The target is sporulation initiation phosphotransferase F.

Target sequence: MARILLVDDEPSVRLFYSAVLADEGYDVVEAPSGAEALRLLDAEPPDLIVLDIRLRSQSGLELLQHIASHPARVPVIILTAYASFQDDYTTWLAESYVLKSSDPTEFLAEVHRVLDRRMGRSANLPLRPRNTVSDALFPPSS

Starting binder: RKTLREFLRRFRRDGDAFDRFEEERGHEYYEPGMSDEEEYSRIFEGFLREAAEELARELRRRRR

Modelled complex:
Amino acid sequence: MARILLVDDEPSVRLFYSAVLADEGYDVVEAPSGAEALRLLDAEPPDLIVLDIRLRSQSGLELLQHIASHPARVPVIILTAYASFQDDYTTWLAESYVLKSSDPTEFLAEVHRVLDRRMGRSANLPLRPRNTVSDALFPPSS
Amino acid sequence: RKTLREFLRRFRRDGDAFDRFEEERGHEYYEPGMSDEEEYSRIFEGFLREAAEELARELRRRRR
């Protein structure tokens, strides 16, 4: 059973997405702050981190950089209401960038894809980040 | 666990609930100078918060 660390400072958002993930059979650990997220990462690395880059107490982009440099190499999915941060190349450290929605379909598809790659040994192949909103800024050429 | 499934069931049965909330209540979250993204974020959080509070009230009634 995959363990997912969910990082978001809003309790109702954590409740919603924890419920969504638990219903899929995932084991969810919650962190209300970047400090708690880093503490949990050090103590027992999860299989995936779901991170809101807009945290009231600190920069989520700085947190993403710390996670990406951590020896555990835990993949990150950004889950946020803010699409404009996709222009910041720091967000490319994440496996995927997903917008918060009351319809969790896209989020769950990305969670499954990222975890399947990590656990199913489907890839030593590089995957480009999924940036559903940023496709308008960086459309496929041709 | 049972509470989490009940919470999810609300959203599954009414797929338009957030859109309706945003249309009917979204203006309550707007402040001058606020970006569209900040407004959306606050509306979404408000929607989920009210849904969680209503569920909590319902569960307290069932305890009787």
């Amino acid at each position: 059973m995959a363990r997912i660390l969910l990082v978001d400072d809003e309790p109702s958002v954590r409740l919603f997405y924890s419920a969504v993930l638990a219903d899929e059979g995932y084991d969810v650990v919650e962190a209300p702050s970047g400090a708690e997220a880093l503490r949990l990462l050090d103590a027992e690395p999860p299989d995936l981190i779901v991170l809101d880059i807009r945290l009231r107490s600190q920069s989520g982009l700085e947190l993403l950089q710390h996670i990406a440099s951590h020896p555990a190499r835990v993949p990150v999915i950004i889950l946020t209401a803010y699409a404009s941060f996709q222009d910041d190349y720091t967000t490319w450290l994440a496996e995927s960038y997903v917008l918060k929605s009351s319809d969790p379909t896209e989020f769950l598809a990305e969670v499954h894809r990222v975890l399947d790659r990590r656990m199913g040994r489907s890839a030593n192949l590089p995957l480009r980040p999924r940036n559903t909103v940023s496709d308008a800024l960086f459309p496929p050429s041709s | 666990r049972k509470t989490l499934r009940e919470f999810l069931r609300r959203f599954r049965r009414d797929g338009d609930a957030f859109d309706r909330f945003e249309e009917e209540r979204g203006h309550e979250y707007y402040e001058p100078g606020m970006s569209d993204e900040e407004e959306y974020s606050r509306i979404f959080e408000g929607f989920l918060r009210e849904a969680a509070e209503e569920l909590a009230r319902e569960l307290r009634r069932r305890r009787r």

All structures and binding outcomes here are computed predictions, and none has been checked by experiment.

## Mutant 1: a loop and helix 3

Here is what p.Gly15Pro/p.Glu37Asp/p.Tyr40Phe does to the starting binder: it raises predicted affinity. On helix 3, the shorter Asp37 keeps glutamate's packing against target Tyr82 and its hydrogen bonds to target Ser84 and the Ala83–Ser84 backbone. Phe40 still rests on target Ala81 but gives up a hydrogen bond to the backbone of target Lys100. Loop position 15 makes no lasting contact before or after. No single mutation can be credited, and all three pass into the running best.

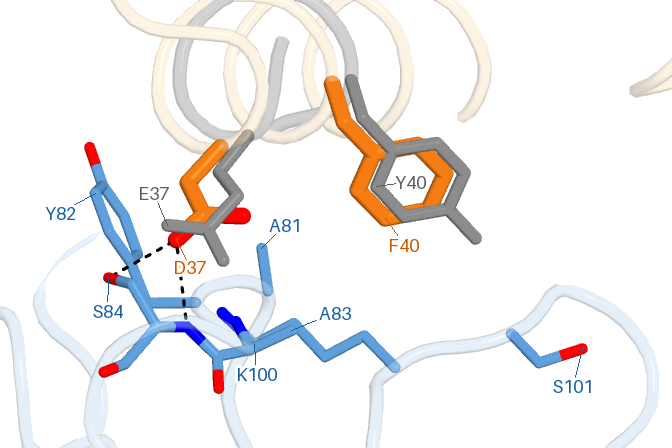
Mutations p.Glu37Asp/p.Tyr40Phe, with old side chains gray, new ones orange, and target residues, including Ala81 to Ser84 and Lys100, blue. Dashes in these pictures mark polar contacts in a single prediction; only those that persist from model to model count as bonds in the text.

## Mutant 2: arginine at 37

Carrying p.Asp37Arg, the modelled complex appears far less stable than the running best. Arginine loses the aspartate's hydrogen bonds and only grazes target Leu99, and the binder shifts. Target Ala83 and Ser84 begin a helix, where exposed backbone NH groups probably suit a carboxylate much better than a long cation.

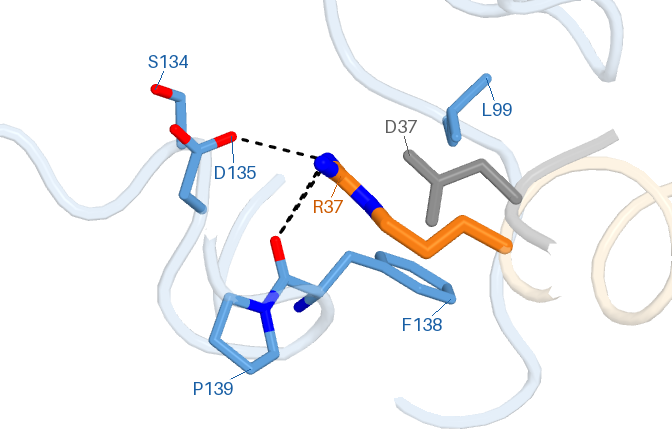
Mutation p.Asp37Arg near target Leu99, Asp135 and Phe138, with the old binder laid onto the new pose.

## Mutant 3: valine at 40

Against the target, p.Phe40Val makes for a worse predicted binder. Valine loses touch with target Ala81, the binder moves, and its Asp37 lets go of target Tyr82 and the Ala83–Ser84 backbone. The ring may therefore help hold the neighbouring polar contacts in register.

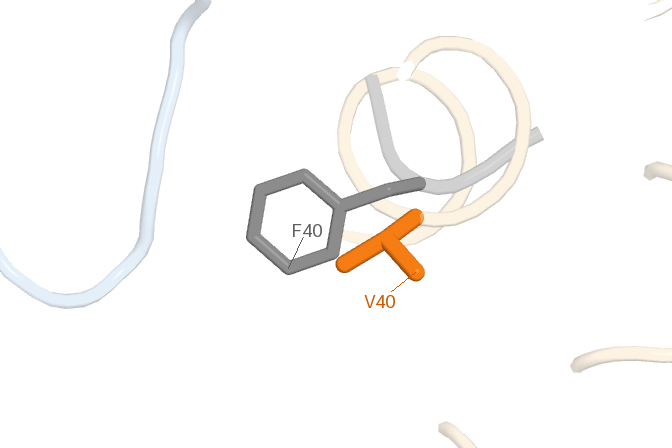
Mutation p.Phe40Val, with the old binder laid onto the new pose and no target residue near enough to draw.

## Mutant 4: tyrosine at 40

Restoring tyrosine with p.Phe40Tyr leaves predicted affinity about the same. Either ring lies against target Ala81, and tyrosine regains the hydrogen bond to the target's Lys100 backbone. That bond may only repay the cost of taking the hydroxyl out of water. The running best keeps Phe40.

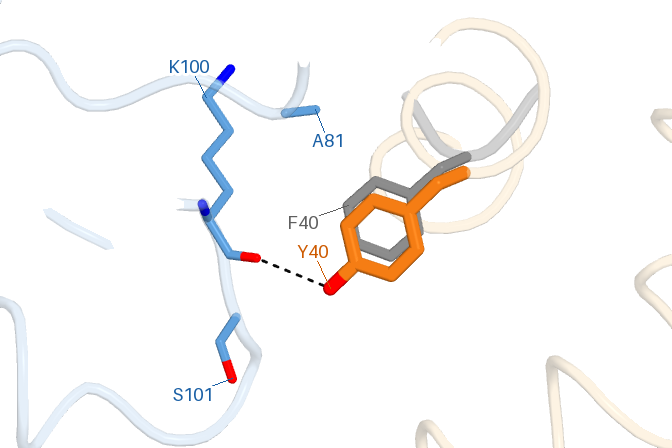
Mutation p.Phe40Tyr beside target Ala81, Lys100 and Ser101.

## Mutant 5: histidine at 40

With p.Phe40His, the complex is predicted to be much less stable than the running best. Histidine only brushes target Ala81, where phenylalanine packs. Aromaticity alone seems insufficient, and the larger, less polar six-membered ring probably fits this surface better.

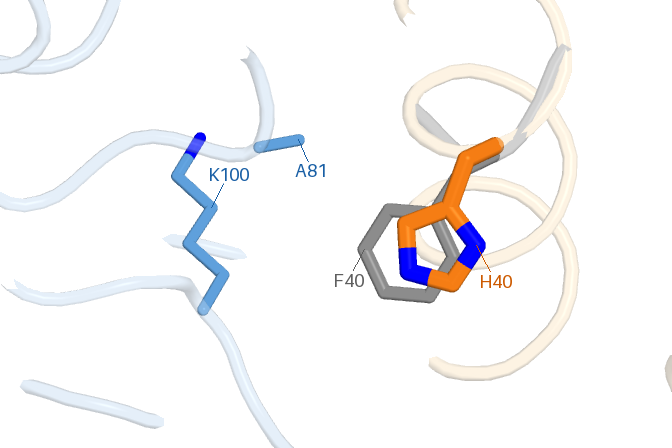
Mutation p.Phe40His beside target Ala81 and Lys100.

## Mutant 6: positions 12, 45 and 48

The combination p.Arg12Leu/p.Glu45Gln/p.Leu48Tyr makes for a far worse predicted binder. It cannot be placed reliably on the target, so only the old contacts offer clues. Binder Arg12 forms a salt bridge with target Asp23, and Glu45 forms one with target Arg56, despite lying near the like-charged target Glu10. Binder Leu48 nestles against target Ser12, Val13 and Phe16. Lost charge pairs or crowding by tyrosine could each be responsible.

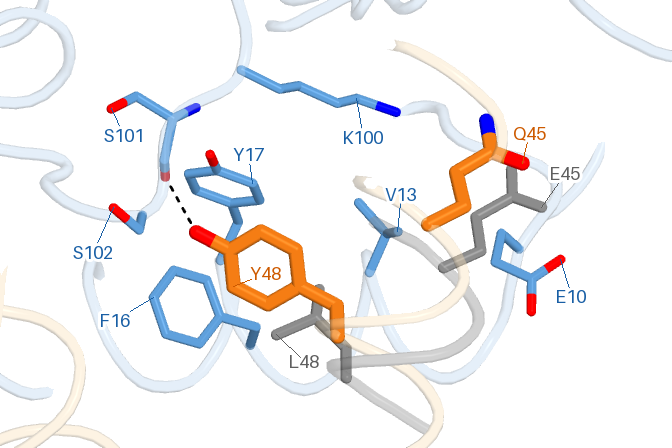
Mutations p.Glu45Gln/p.Leu48Tyr among target residues including Glu10, Val13 and Phe16.

## Mutant 7: phenylalanine at 37

Here is what p.Asp37Phe does: it sharply lowers predicted affinity. No dependable binding arrangement emerges. A phenyl ring cannot accept the hydrogen bonds that target Ala83 and Ser84 offer aspartate, which likely explains the loss.

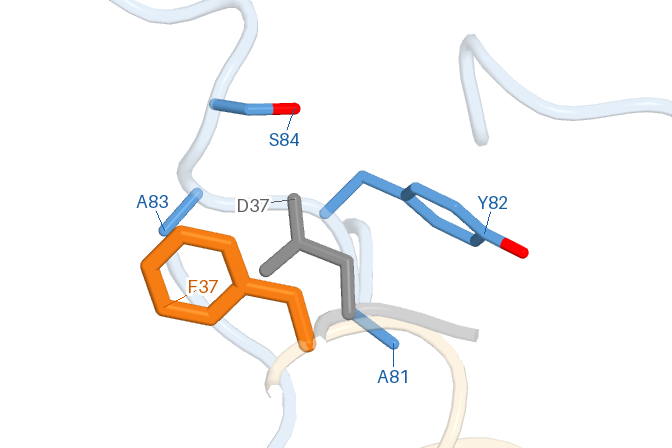
Mutation p.Asp37Phe laid onto the earlier pose, beside target Ala81 to Ser84.

## Mutant 8: positions 8, 16 and 40

Carrying p.Leu8Ala/p.Asp16Gly/p.Phe40Tyr, the modelled complex appears far less stable than the running best. On helix 1, Ala8 still meets target Ala19 and Val20 but lacks leucine's reach to target Asp23. Binder position 16 has no steady contact either way, though glycine may loosen helix 2. Tyr40 regains its backbone hydrogen bond and is roughly neutral alone, so suspicion falls on the other two mutations.

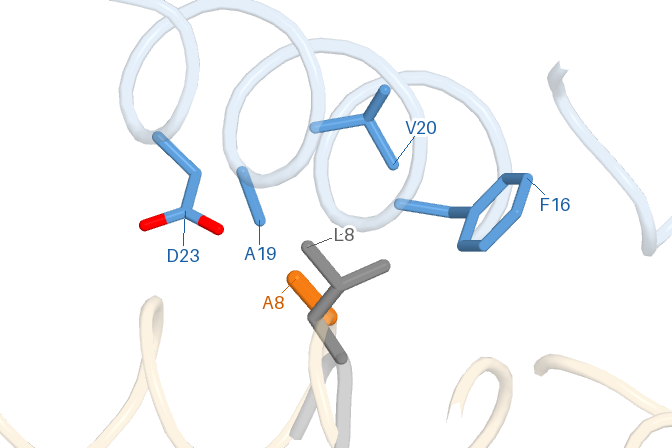
Mutation p.Leu8Ala facing target Phe16, Ala19, Val20 and Asp23.

## Mutant 9: three acids on helix 3

Against the target, p.Asp37Tyr/p.Glu38Arg/p.Glu45Lys is expected to make a much worse binder. Its placement is uncertain. The mutations remove the hydrogen-bonding Asp37, replace a glutamate that skims target Tyr82, and put a positive charge where Glu45 pairs with target Arg56. Given the single mutants at 37, losing that aspartate may be enough.

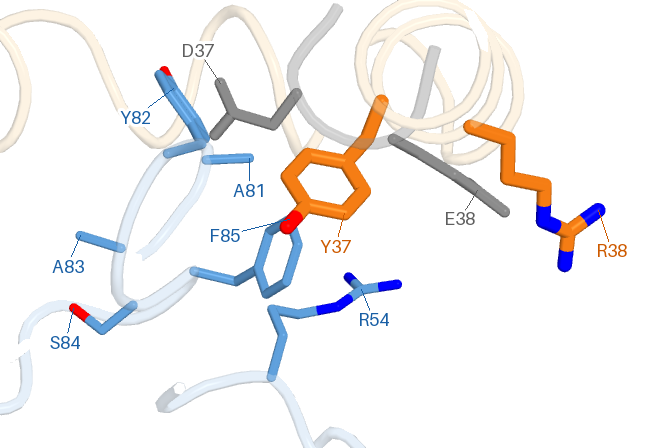
Mutations p.Asp37Tyr/p.Glu38Arg near target Arg54 and Ala81 to Phe85.

## Mutant 10: serine at 44

Introducing p.Phe44Ser greatly lowers predicted affinity. Phe44, on helix 3, lies across the target loop of Lys100, Ser101 and Ser102, whereas the serine mutant finds no convincing position on the target. Although those loop residues are polar, their backbone and aliphatic atoms apparently offer a broad ring a surface that serine cannot cover.

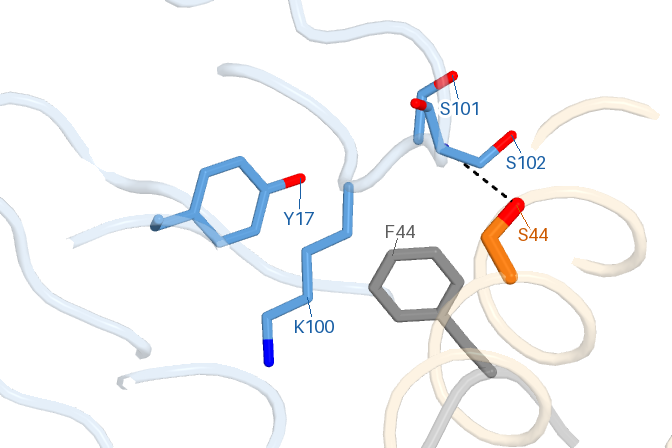
Mutation p.Phe44Ser beside target Tyr17 and Lys100 to Ser102.

## Mutant 11: glutamine at 51

With p.Ala51Gln, the computed complex appears more stable than the running best. Neither side chain at this helix 3 position touches the target consistently, so the contacts do not explain the gain. Gln51 joins the running best.

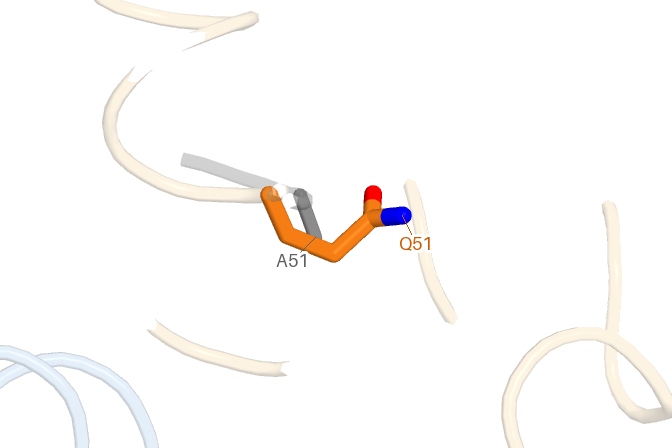
Mutation p.Ala51Gln, with no target residue near enough to draw.

## Mutant 12: positions 3, 40 and 43

The set p.Thr3Leu/p.Phe40Tyr/p.Ile43Thr makes for a worse predicted binder. Tyr40 keeps the contact with target Ala81 and adds its bond to the target's Lys100 backbone, while positions 3 and 43 stay out of the interface. The cost may lie within the binder, perhaps in poorer helix packing when threonine replaces isoleucine.

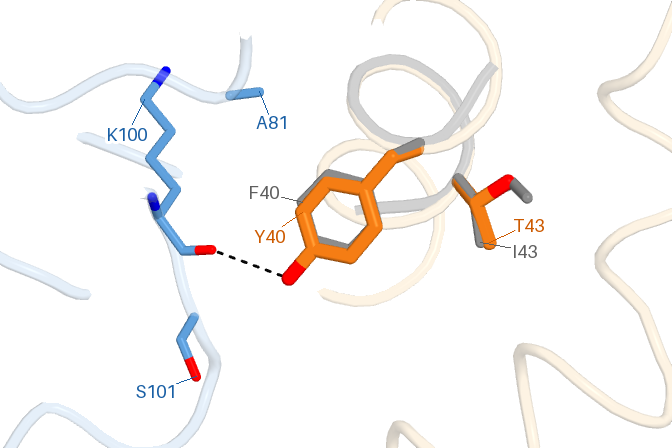
Mutations p.Phe40Tyr/p.Ile43Thr with target Ala81, Lys100 and Ser101.

## Mutant 13: positions 11, 16 and 40

Here is what p.Phe11Ile/p.Asp16Gly/p.Phe40Tyr does: it lowers predicted affinity. On helix 1, Ile11 meets target Phe16 as phenylalanine does. Tyr40 adds its usual hydrogen bond, and binder Phe44 gains a contact with target Val13, so the contacts give no clear cause. The loss of ring-to-ring packing at 11 may matter, as may flexibility from binder Gly16, which stays off the target.

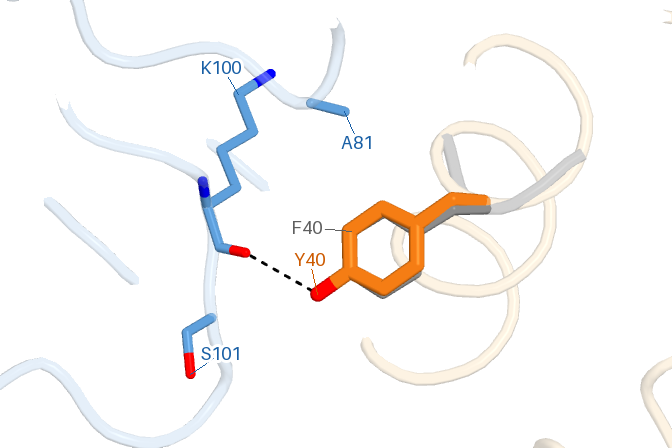
Mutation p.Phe40Tyr with target Ala81, Lys100 and Ser101.

## Mutant 14: positions 1, 40 and 52

Carrying p.Arg1Gln/p.Phe40Ala/p.Ala52Ser, the modelled complex appears less stable than the running best. Before and after, binder position 1 has no steady partner and position 52 only skims target Leu15. Ala40 scarcely reaches target Ala81. Binder Leu8 gains target Phe16, but binder Phe18, Asp37 and Glu38 lose their packing against target Ser102, Ala83 and Tyr82, respectively. The missing ring is a plausible cause, though it is not isolated here.

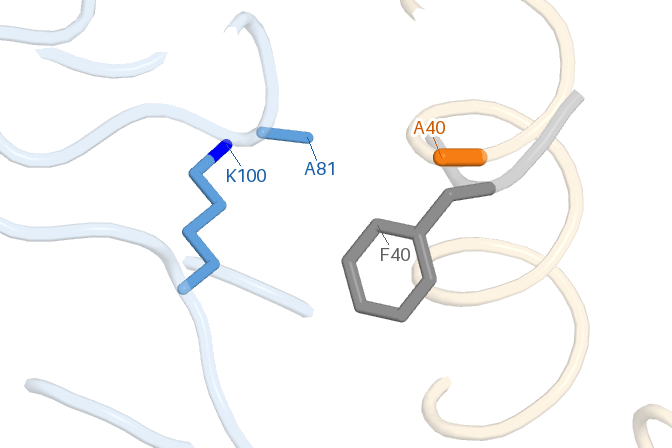
Mutation p.Phe40Ala beside target Ala81 and Lys100.

## Mutant 15: positions 8, 37 and 38

Against the target, p.Leu8Arg/p.Asp37Ile/p.Glu38Val makes for a far worse predicted binder. The new contacts cannot be assigned with confidence. Arginine brings a charge to where leucine meets target Ala19 and Val20, isoleucine cannot reproduce the Asp37 hydrogen bonds, and valine shortens a side chain that leans on target Tyr82. Any of these could contribute.

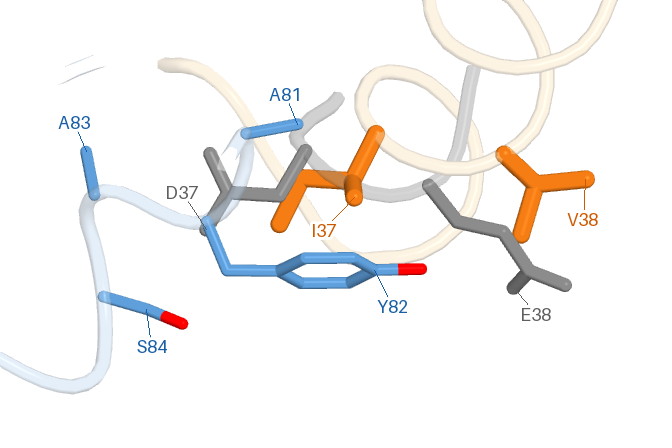
Mutations p.Asp37Ile/p.Glu38Val laid onto the earlier pose, beside target Ala81 to Ser84.

## Mutant 16: positions 12, 18 and 48

Introducing p.Arg12Asn/p.Phe18Ser/p.Leu48Gln steeply lowers predicted affinity. No trustworthy pose results. The binder gives up its charged partner for target Asp23, the helix 2 ring against target Ser102, and the leucine against target Val13 and Phe16. Neutral polar side chains probably substitute poorly, but their effects cannot be separated.

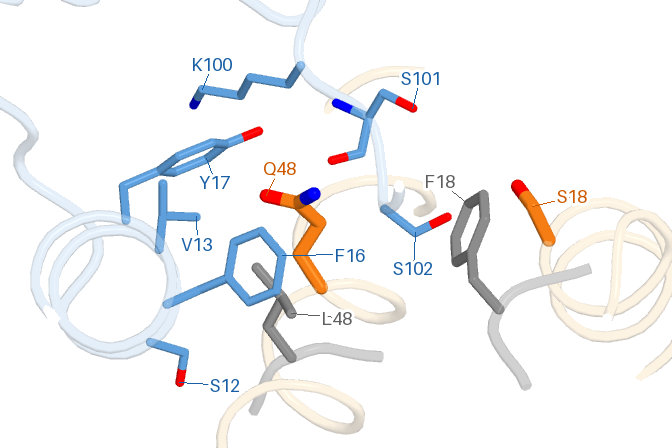
Mutations p.Phe18Ser/p.Leu48Gln among target residues including Val13, Phe16 and Ser102.

## What the target asks of a binder

The best design overall carries p.Gly15Pro/p.Glu37Asp/p.Tyr40Phe/p.Ala51Gln and is predicted to bind far better than the starting binder.

Final sequence: RKTLREFLRRFRRDPDAFDRFEEERGHEYYEPGMSDDEEFSRIFEGFLREQAEELARELRRRRR

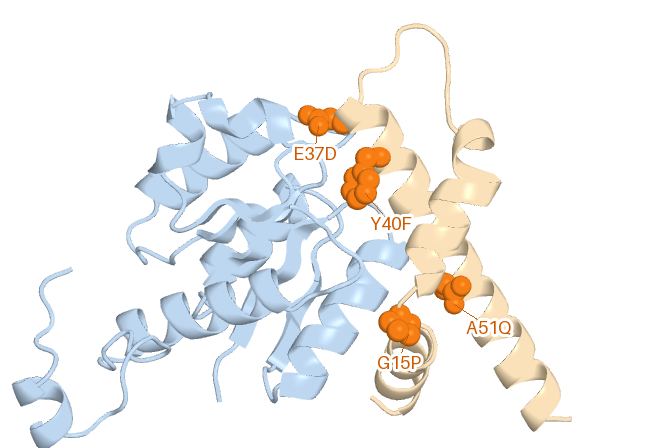
The final complex, with the target pale blue, the binder pale orange, and side chains that differ from the start as orange spheres.

The predictions most clearly favor three features of binder helix 3. Position 37 suits an acid that hydrogen-bonds to target Ala83 and Ser84. Position 40 suits phenylalanine or tyrosine against target Ala81, and position 44 suits phenylalanine across the target's Lys100–Ser102 loop.

Less directly, the combined mutants favor keeping hydrophobic binder Leu8, Phe11 and Leu48 along the target helix bearing Val13, Phe16 and Val20, and binder Phe18 against target Ser102. They also support the salt bridges from binder Arg12 and Glu45 to target Asp23 and Arg56, respectively.

The predictions disfavor cationic or hydrophobic residues at binder position 37, small residues or histidine at 40, serine at 44, and possibly glycine within helix 2. As Gln51 shows, positions outside the interface can also affect predicted affinity.